# Mutating a minibinder against the chemotaxis protein CheW

The target is the purine-binding chemotaxis protein CheW from an unclassified Nitrospirota bacterium. The site is made mostly of strands, bordered by loops and a little helix, and mixes hydrophobic and charged side chains.

Target sequence: MPKKNQVVRFKIDKESFGIDIGKVHEIVIVPEITRVPDTPDFLEGIINLRGKIVSVIDLRKRLKFNGSHRDKKNRILVTEINNRVVGLIVDEVSEVLSIDISSIEPPPEMVNSVGVEYITGVGKLEDRIILLLDLEKVLNTEEIAGLGSNGNKEEFMGAAVNNR

Starting binder, 85 residues: MERTYTVPVLGRTLKAVVDDNGEIVSLMLYDEDGVPLAMRRPPPGGRVAYYLAELLRDVGLADYNVVVRYDRERREFTAEVRPLQ

Structure prediction before any mutation:
């Protein structure tokens, strides 16, 4: 049976987005965030996840939605972007669902023409429209480098798991 | 074909997704109202009970033992949470 893509569906404002669950290491309730001076506007700060420092970006600010929205429903998606582990603050996580790859349509022409390159597809499942994000396009290589060496994927994932 | 197991945990709901190879793909914890609270993706061969304990700690339930039984060949998953002694 063909494998379906599992997607973490989340919201920013009223819009539903999806990312491949394979790029999400964990979802956590937003802990105390330590601000780091002299960083890009979208960098909310860093968090300490069980002794590992992870940079956290405010996805609302990165995708240019209005203002900060702090709510008990806010979550951090601890994701992998270009071999870096980066936390993404989102308004809420809705579900994890399977999307048939054949049901993924290319983004509308208007989306491409306004330069929203991080939307790589539109998922339609029953009565829901989900904007599929390519995390590698949400932050460019220069921006990722600006996060420093925090959240190296190999340190976050490999050695700690095997020794527990 | 992936399978999903839904297990009650102290008034919350744990959903465990298991792949065709018998590996736990994800552990998602929901509150009483069905709102996602936290998720972990254990690496292959990772100790599921350890990651479930982390989830419980994330939501303030660190005072509990987790007894997990997972039969990889039968693809059967159960989890039971008990108070610490």

Every structure and binding outcome here is computed, and none is measured. Each step makes one mutation in the best design so far.

## Step 1: V48P

Binder Val48, in the first helix, has no steady contact with the target. With V48P, the binder is predicted to bind more strongly, and the mutation is kept. Pro48 makes no steady contact either, but binder Asp58 no longer sits near the like-charged target Glu26. Relief of that repulsion may help, though the link is indirect.

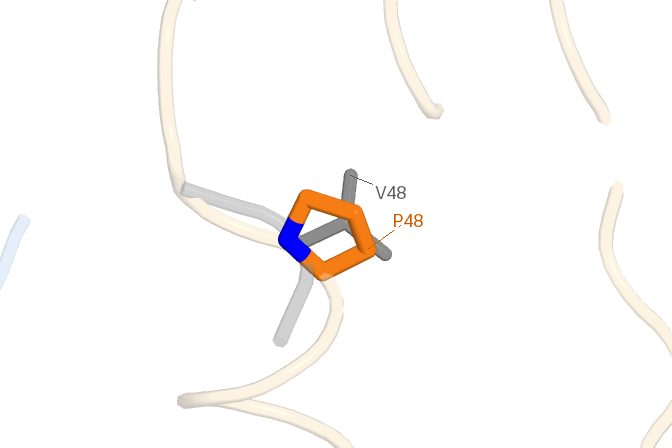
V48P, with no target residue near enough to draw; close-ups show the old side chain gray, the new one orange and target residues blue. These views use one predicted model apiece and draw its polar contacts as dashes; the description keeps to bonds found in a majority of the models.

## Step 2: R47W

Binder Arg47, in a loop, rests against target Arg164 and hydrogen-bonds to its backbone. R47W weakens predicted binding and is dropped. The variant cannot be placed reliably on the target, so the lost hydrogen bond is only a possible cause.

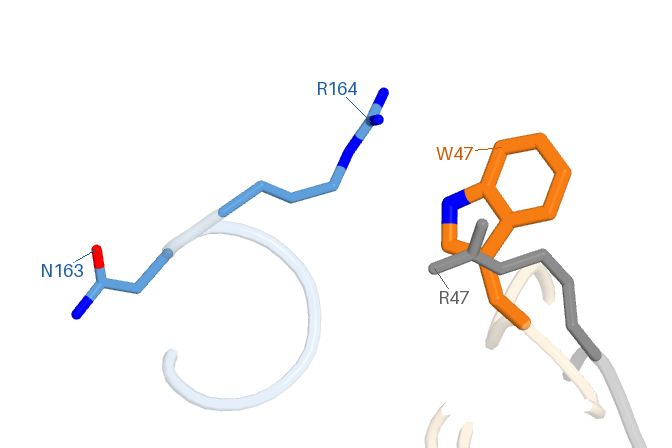
R47W with target Asn163 and Arg164.

## Step 3: A38L

Binder Ala38, in the fourth strand, just grazes target Ile27. Where A38L is made, computed affinity slips, so alanine stays. Leucine packs against target Val28 and Ile29, but the binder shifts: its Met39 leaves target Glu26 and its Arg41 leaves target Ile21, each finding another contact. The extra bulk probably displaces the strand.

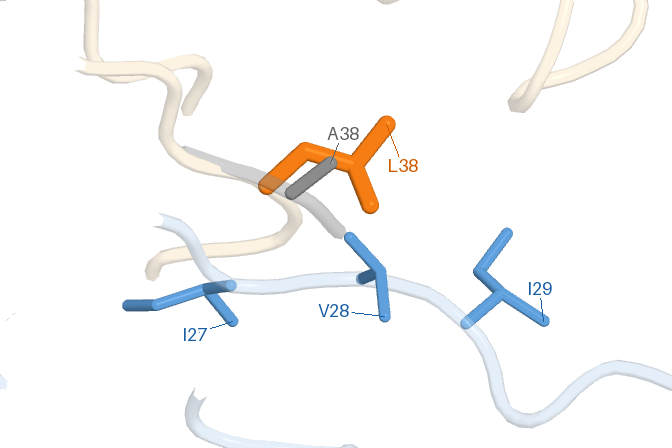
A38L with target Ile27, Val28 and Ile29.

## Step 4: Y50G

Binder Tyr50, in the first helix, has no lasting target contact. The Y50G variant is predicted to perform about on par with the best design so far and is not adopted. Glycine brushes target Asn163, and binder Pro43 now meets target Met157. The tyrosine ring seems to add little to binding.

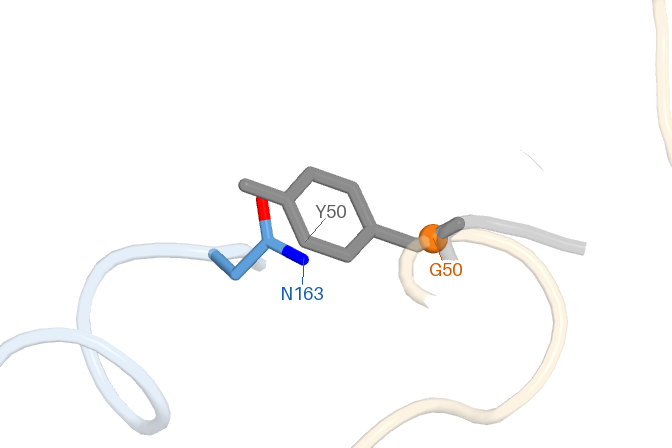
Y50G with target Asn163.

## Step 5: L37I

Binder Leu37, in the fourth strand, hydrogen-bonds through its backbone to target Arg75. Versus the best design so far, L37I is expected to bind worse and is discarded. Isoleucine keeps that bond and reaches target Ile29, while binder Arg41 loses its packing and hydrogen bond with target Ile21. Branching closer to the backbone may disturb how the strand sits.

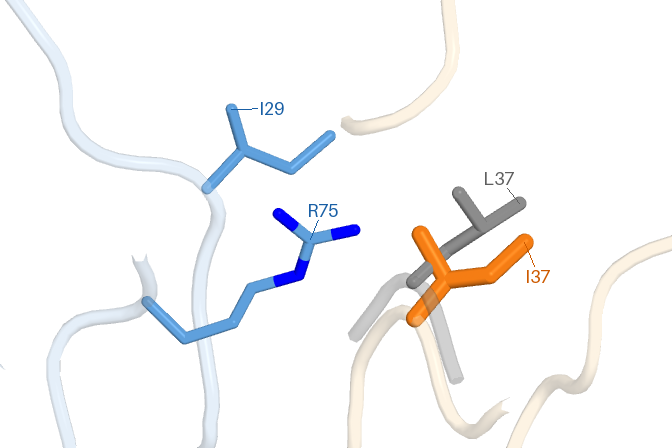
L37I with target Ile29 and Arg75.

## Step 6: R47M

This mutation replaces binder Arg47, the loop partner of target Arg164, with a flexible, uncharged side chain. Predicted affinity for R47M is lower, so arginine remains. Methionine finds no steady contact. Since tryptophan also falls short, the position may depend on arginine's long reach and polar tip.

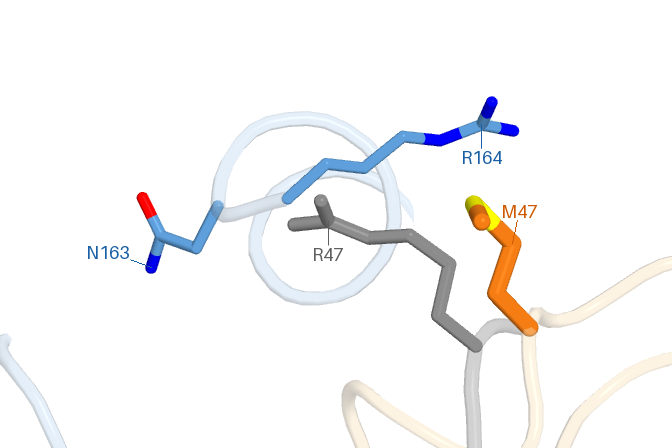
R47M with target Asn163 and Arg164.

## Step 7: R41Y

Binder Arg41, in the loop after the fourth strand, hydrogen-bonds to the backbone of target Ile21 and Val24, lies against Ile21, and pairs backbone to backbone with target His25. With R41Y, the binder is predicted to bind far less strongly, and the mutation is rejected. No dependable bound arrangement emerges. A rigid ring probably cannot replace a guanidinium group, which can donate hydrogen bonds to several carbonyls at once.

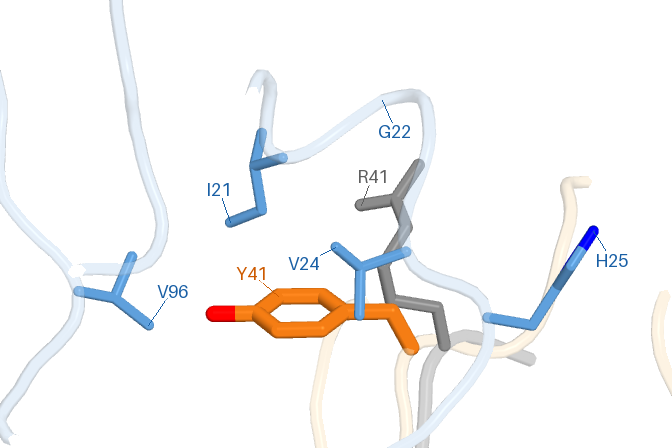
R41Y with target Ile21, Gly22, Val24, His25 and Val96.

## Step 8: R40Y

Binder Arg40, in the fourth strand, packs against target Glu26 and forms a salt bridge with it, while lying near the like-charged target Arg50. R40Y weakens modelled binding and is set aside. Tyrosine keeps the packing without the salt bridge, and binder Arg41 loses its hold on target Ile21. The attraction to Glu26 appears to be worth more than relief from the nearby positive charge.

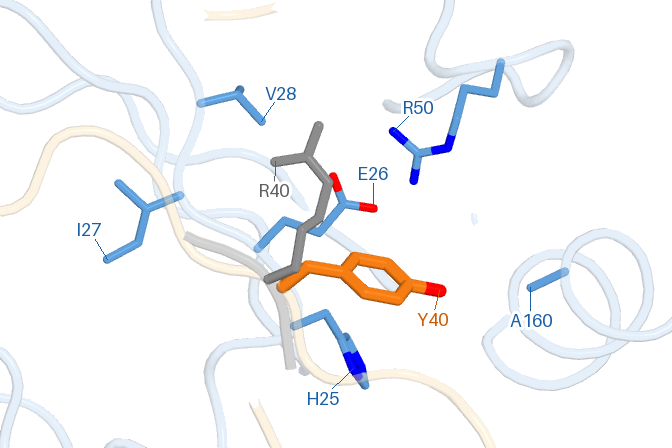
R40Y with target residues including Glu26 and Arg50.

## Step 9: E54L

Binder Glu54, in the first helix, lies against target Arg50 in a salt bridge. With E54L, predicted affinity slips, and glutamate is retained. Leucine has no steady partner, binder Arg40 stops packing against target Glu26, and binder Asp58 again approaches that glutamate. Trading an attraction for a repulsion is the likely cost.

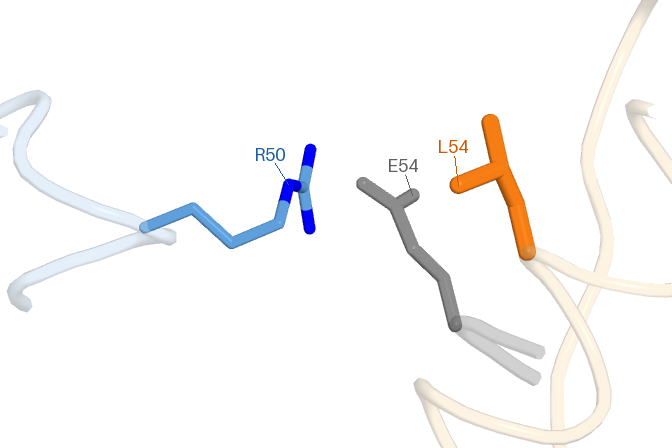
E54L with target Arg50.

## Step 10: R41M

Binder Arg41, which contacts target Ile21, Val24 and His25, now becomes methionine. The R41M variant performs far worse in prediction than the best design so far and is dropped. Its placement on the target is uncertain. Methionine is long and flexible, but its side chain donates no hydrogen bonds, which again suggests that the guanidinium group matters.

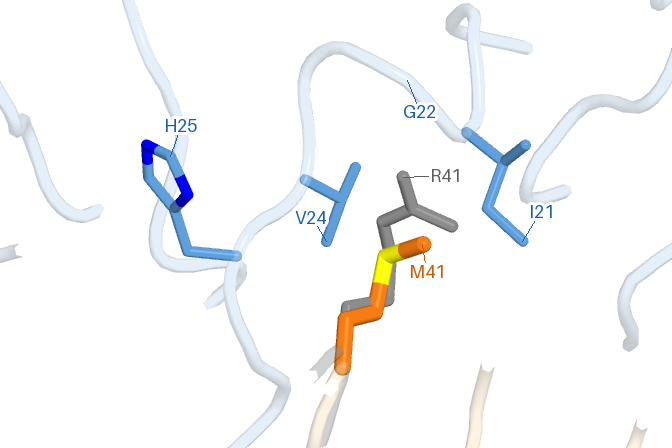
R41M with target Ile21, Gly22, Val24 and His25.

## Step 11: M39R

Binder Met39, in the fourth strand, nestles against target Val24, Glu26 and Ile27 and pairs its backbone with that of Ile27. M39R is computed to bind far worse than the best design so far and is rejected. There is no trustworthy complex to inspect, but burying a charge among largely hydrophobic neighbours is probably costly.

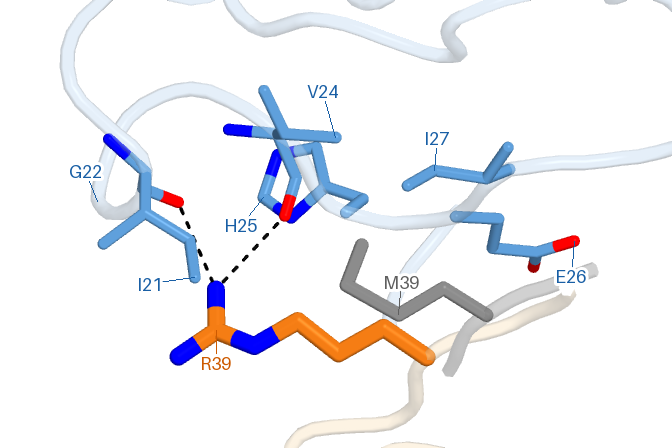
M39R with target residues including Val24, Glu26 and Ile27.

## Step 12: Y50F

Binder Tyr50, which has no steady partner on the target, loses only its hydroxyl. Predicted affinity for Y50F is similar, and the best design so far is unchanged. Phenylalanine leans on target Asn163 to no evident benefit, so an added contact need not be a useful one.

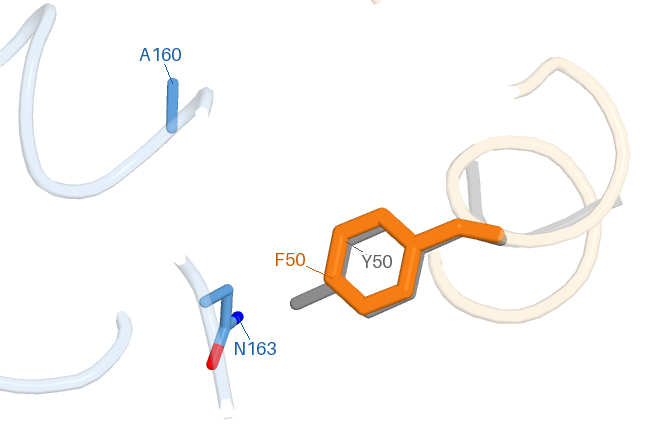
Y50F with target Ala160 and Asn163.

## Step 13: M39K

Lysine replaces binder Met39 beside target Val24, Glu26 and Ile27. With M39K, the binder is expected to bind less strongly, so methionine stays. Lysine keeps the contacts with Glu26 and Ile27 and hydrogen-bonds to the Val24 backbone. The binder shifts, however, and despite new contacts elsewhere, its Arg41 loses target Ile21 and Val24. Lysine may compete with Arg41 for the same backbone, and both positively charged replacements point to a preference for an uncharged side chain.

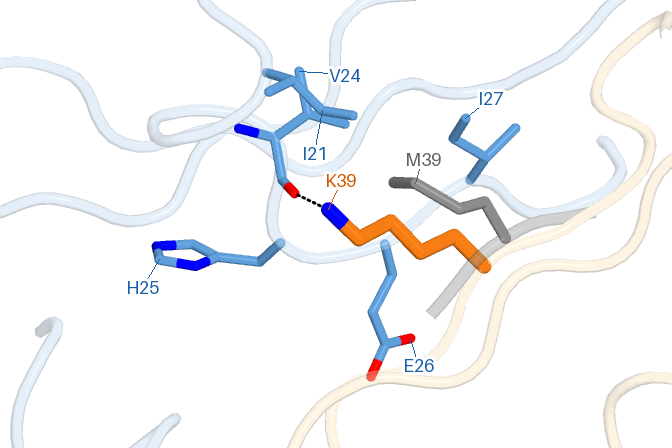
M39K with target Ile21, Val24, His25, Glu26 and Ile27.

## Step 14: P44Q

Binder Pro44 sits in a loop without a persistent target contact. P44Q leaves predicted binding about as it is and is not carried forward. Glutamine finds no steady partner either, suggesting that this position contributes little.

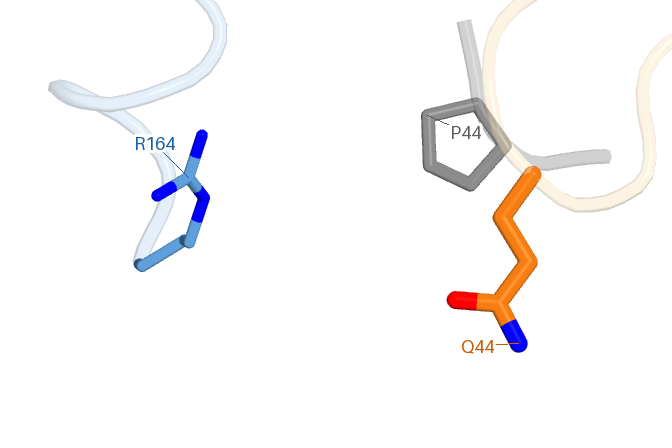
P44Q with target Arg164.

## Step 15: P36A

Binder Pro36, in the loop before the fourth strand, touches target Val93 and Ser94 and hydrogen-bonds through its backbone to target Arg75. Where P36A is made, predicted affinity climbs sharply, and the mutation joins V48P in the best design so far.

Alanine keeps the Arg75 bond and the Val93 contact. Binder Glu2 gains a hydrogen bond to target Ser98, and binder Met28 packs against target Glu95. In exchange, binder Met39 leaves target Val24, and binder Arg41 loses its hydrogen bonds to target Ile21 and His25. Removing the proline ring may free the loop and let the binder settle more broadly across the target's strands.

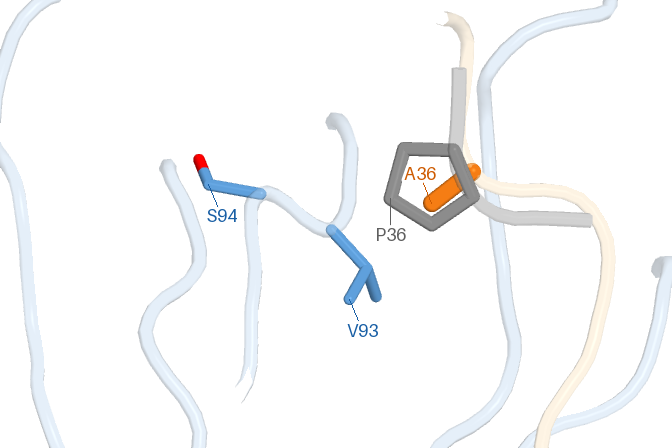
P36A with target Val93 and Ser94.

## Step 16: Y50D

Binder Tyr50, still without a steady target contact, becomes aspartate. The Y50D variant is predicted to outperform the best design so far and is kept. Aspartate has no steady partner either, so contacts do not explain the gain. Glycine and phenylalanine, tried before P36A, make little difference, so the negative charge may be what helps, perhaps by stabilizing the start of the helix.

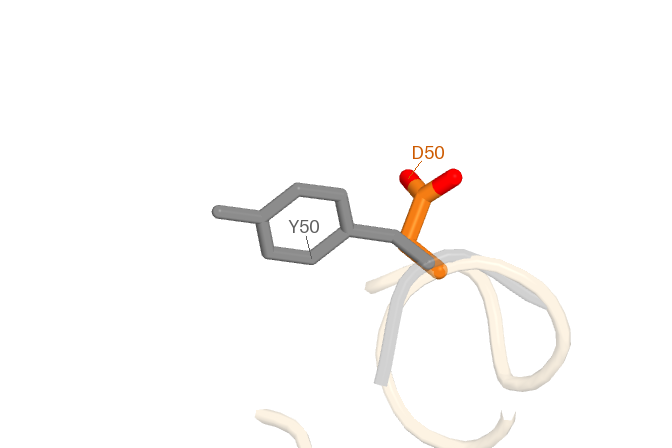
Y50D, with no target residue near enough to draw.

## Step 17: A38P

Binder Ala38 lightly touches target Ile27 and lies between two residues whose backbones bond to the target. Versus the best design so far, A38P is predicted to bind far worse and is discarded. No reliable binding position is found. Proline lacks a backbone NH and fits strands poorly, so it may distort a segment that also seems intolerant of leucine's bulk.

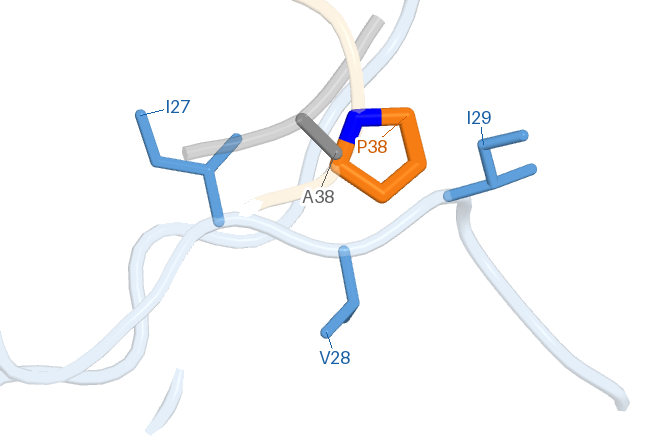
A38P with target Ile27, Val28 and Ile29.

## Step 18: A36W

Binder Ala36 touches target Val93 and holds the backbone bond to target Arg75. Computed affinity for A36W is lower, and alanine stays. Tryptophan keeps the bond and spreads over target Val8, Ile27 and Val93 through Val96. Yet the binder moves, and although some contacts return elsewhere, its Glu2, Val17 and Val25 lose target Ser98, Val96 and Gln6, respectively. The large ring probably gains local packing at the expense of the wider fit.

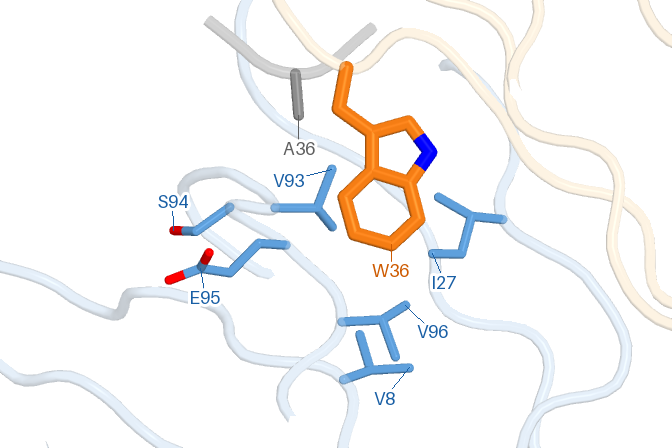
A36W with target Val8, Ile27 and Val93 through Val96.

## The final design

The best design overall comes from step 16 and carries P36A, V48P and Y50D. It is predicted to bind far better than the start, with a confidently modelled interface.

Final sequence: MERTYTVPVLGRTLKAVVDDNGEIVSLMLYDEDGVALAMRRPPPGGRPADYLAELLRDVGLADYNVVVRYDRERREFTAEVRPLQ

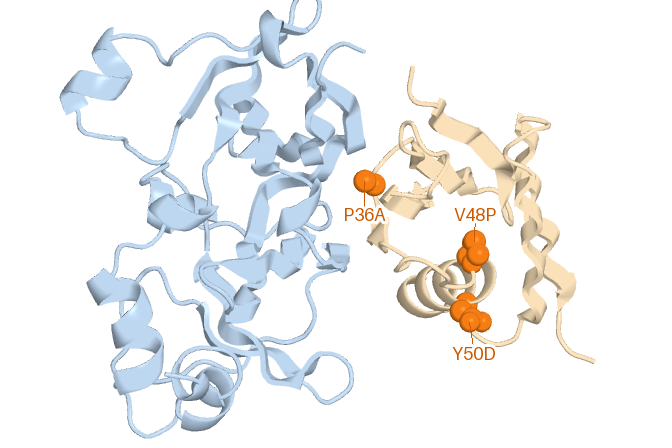
The final complex, with the target pale blue, the binder pale orange and the side chains that differ from the start as orange spheres.

## What this target wants from a binder

The predictions favor an interface built on binder residues 36 to 41, whose backbone bonds to target Arg75 and Ile27. Among the residues tried, they prefer small alanines at 36 and 38, leucine at 37 and uncharged methionine at 39. Arginine suits position 40, opposite target Glu26, and especially position 41, against target Ile21 and the Val24 backbone. Binder Glu2, Val17, Val25, Met28, Tyr30 and Val35 widen the modelled interface, though none is tested by mutation.

Outside that core, the predictions favor binder Pro48 and Asp50, which seem to act indirectly. They also favor keeping binder Arg47 and Glu54, although neither has a steady contact in the final complex.

They disfavor proline at 38, positive charge at 39, replacing Arg41, and giving up the charges at 40 or 54. They also warn against bulk at 36 or 38, where a larger side chain touches more of the target but shifts the whole binder.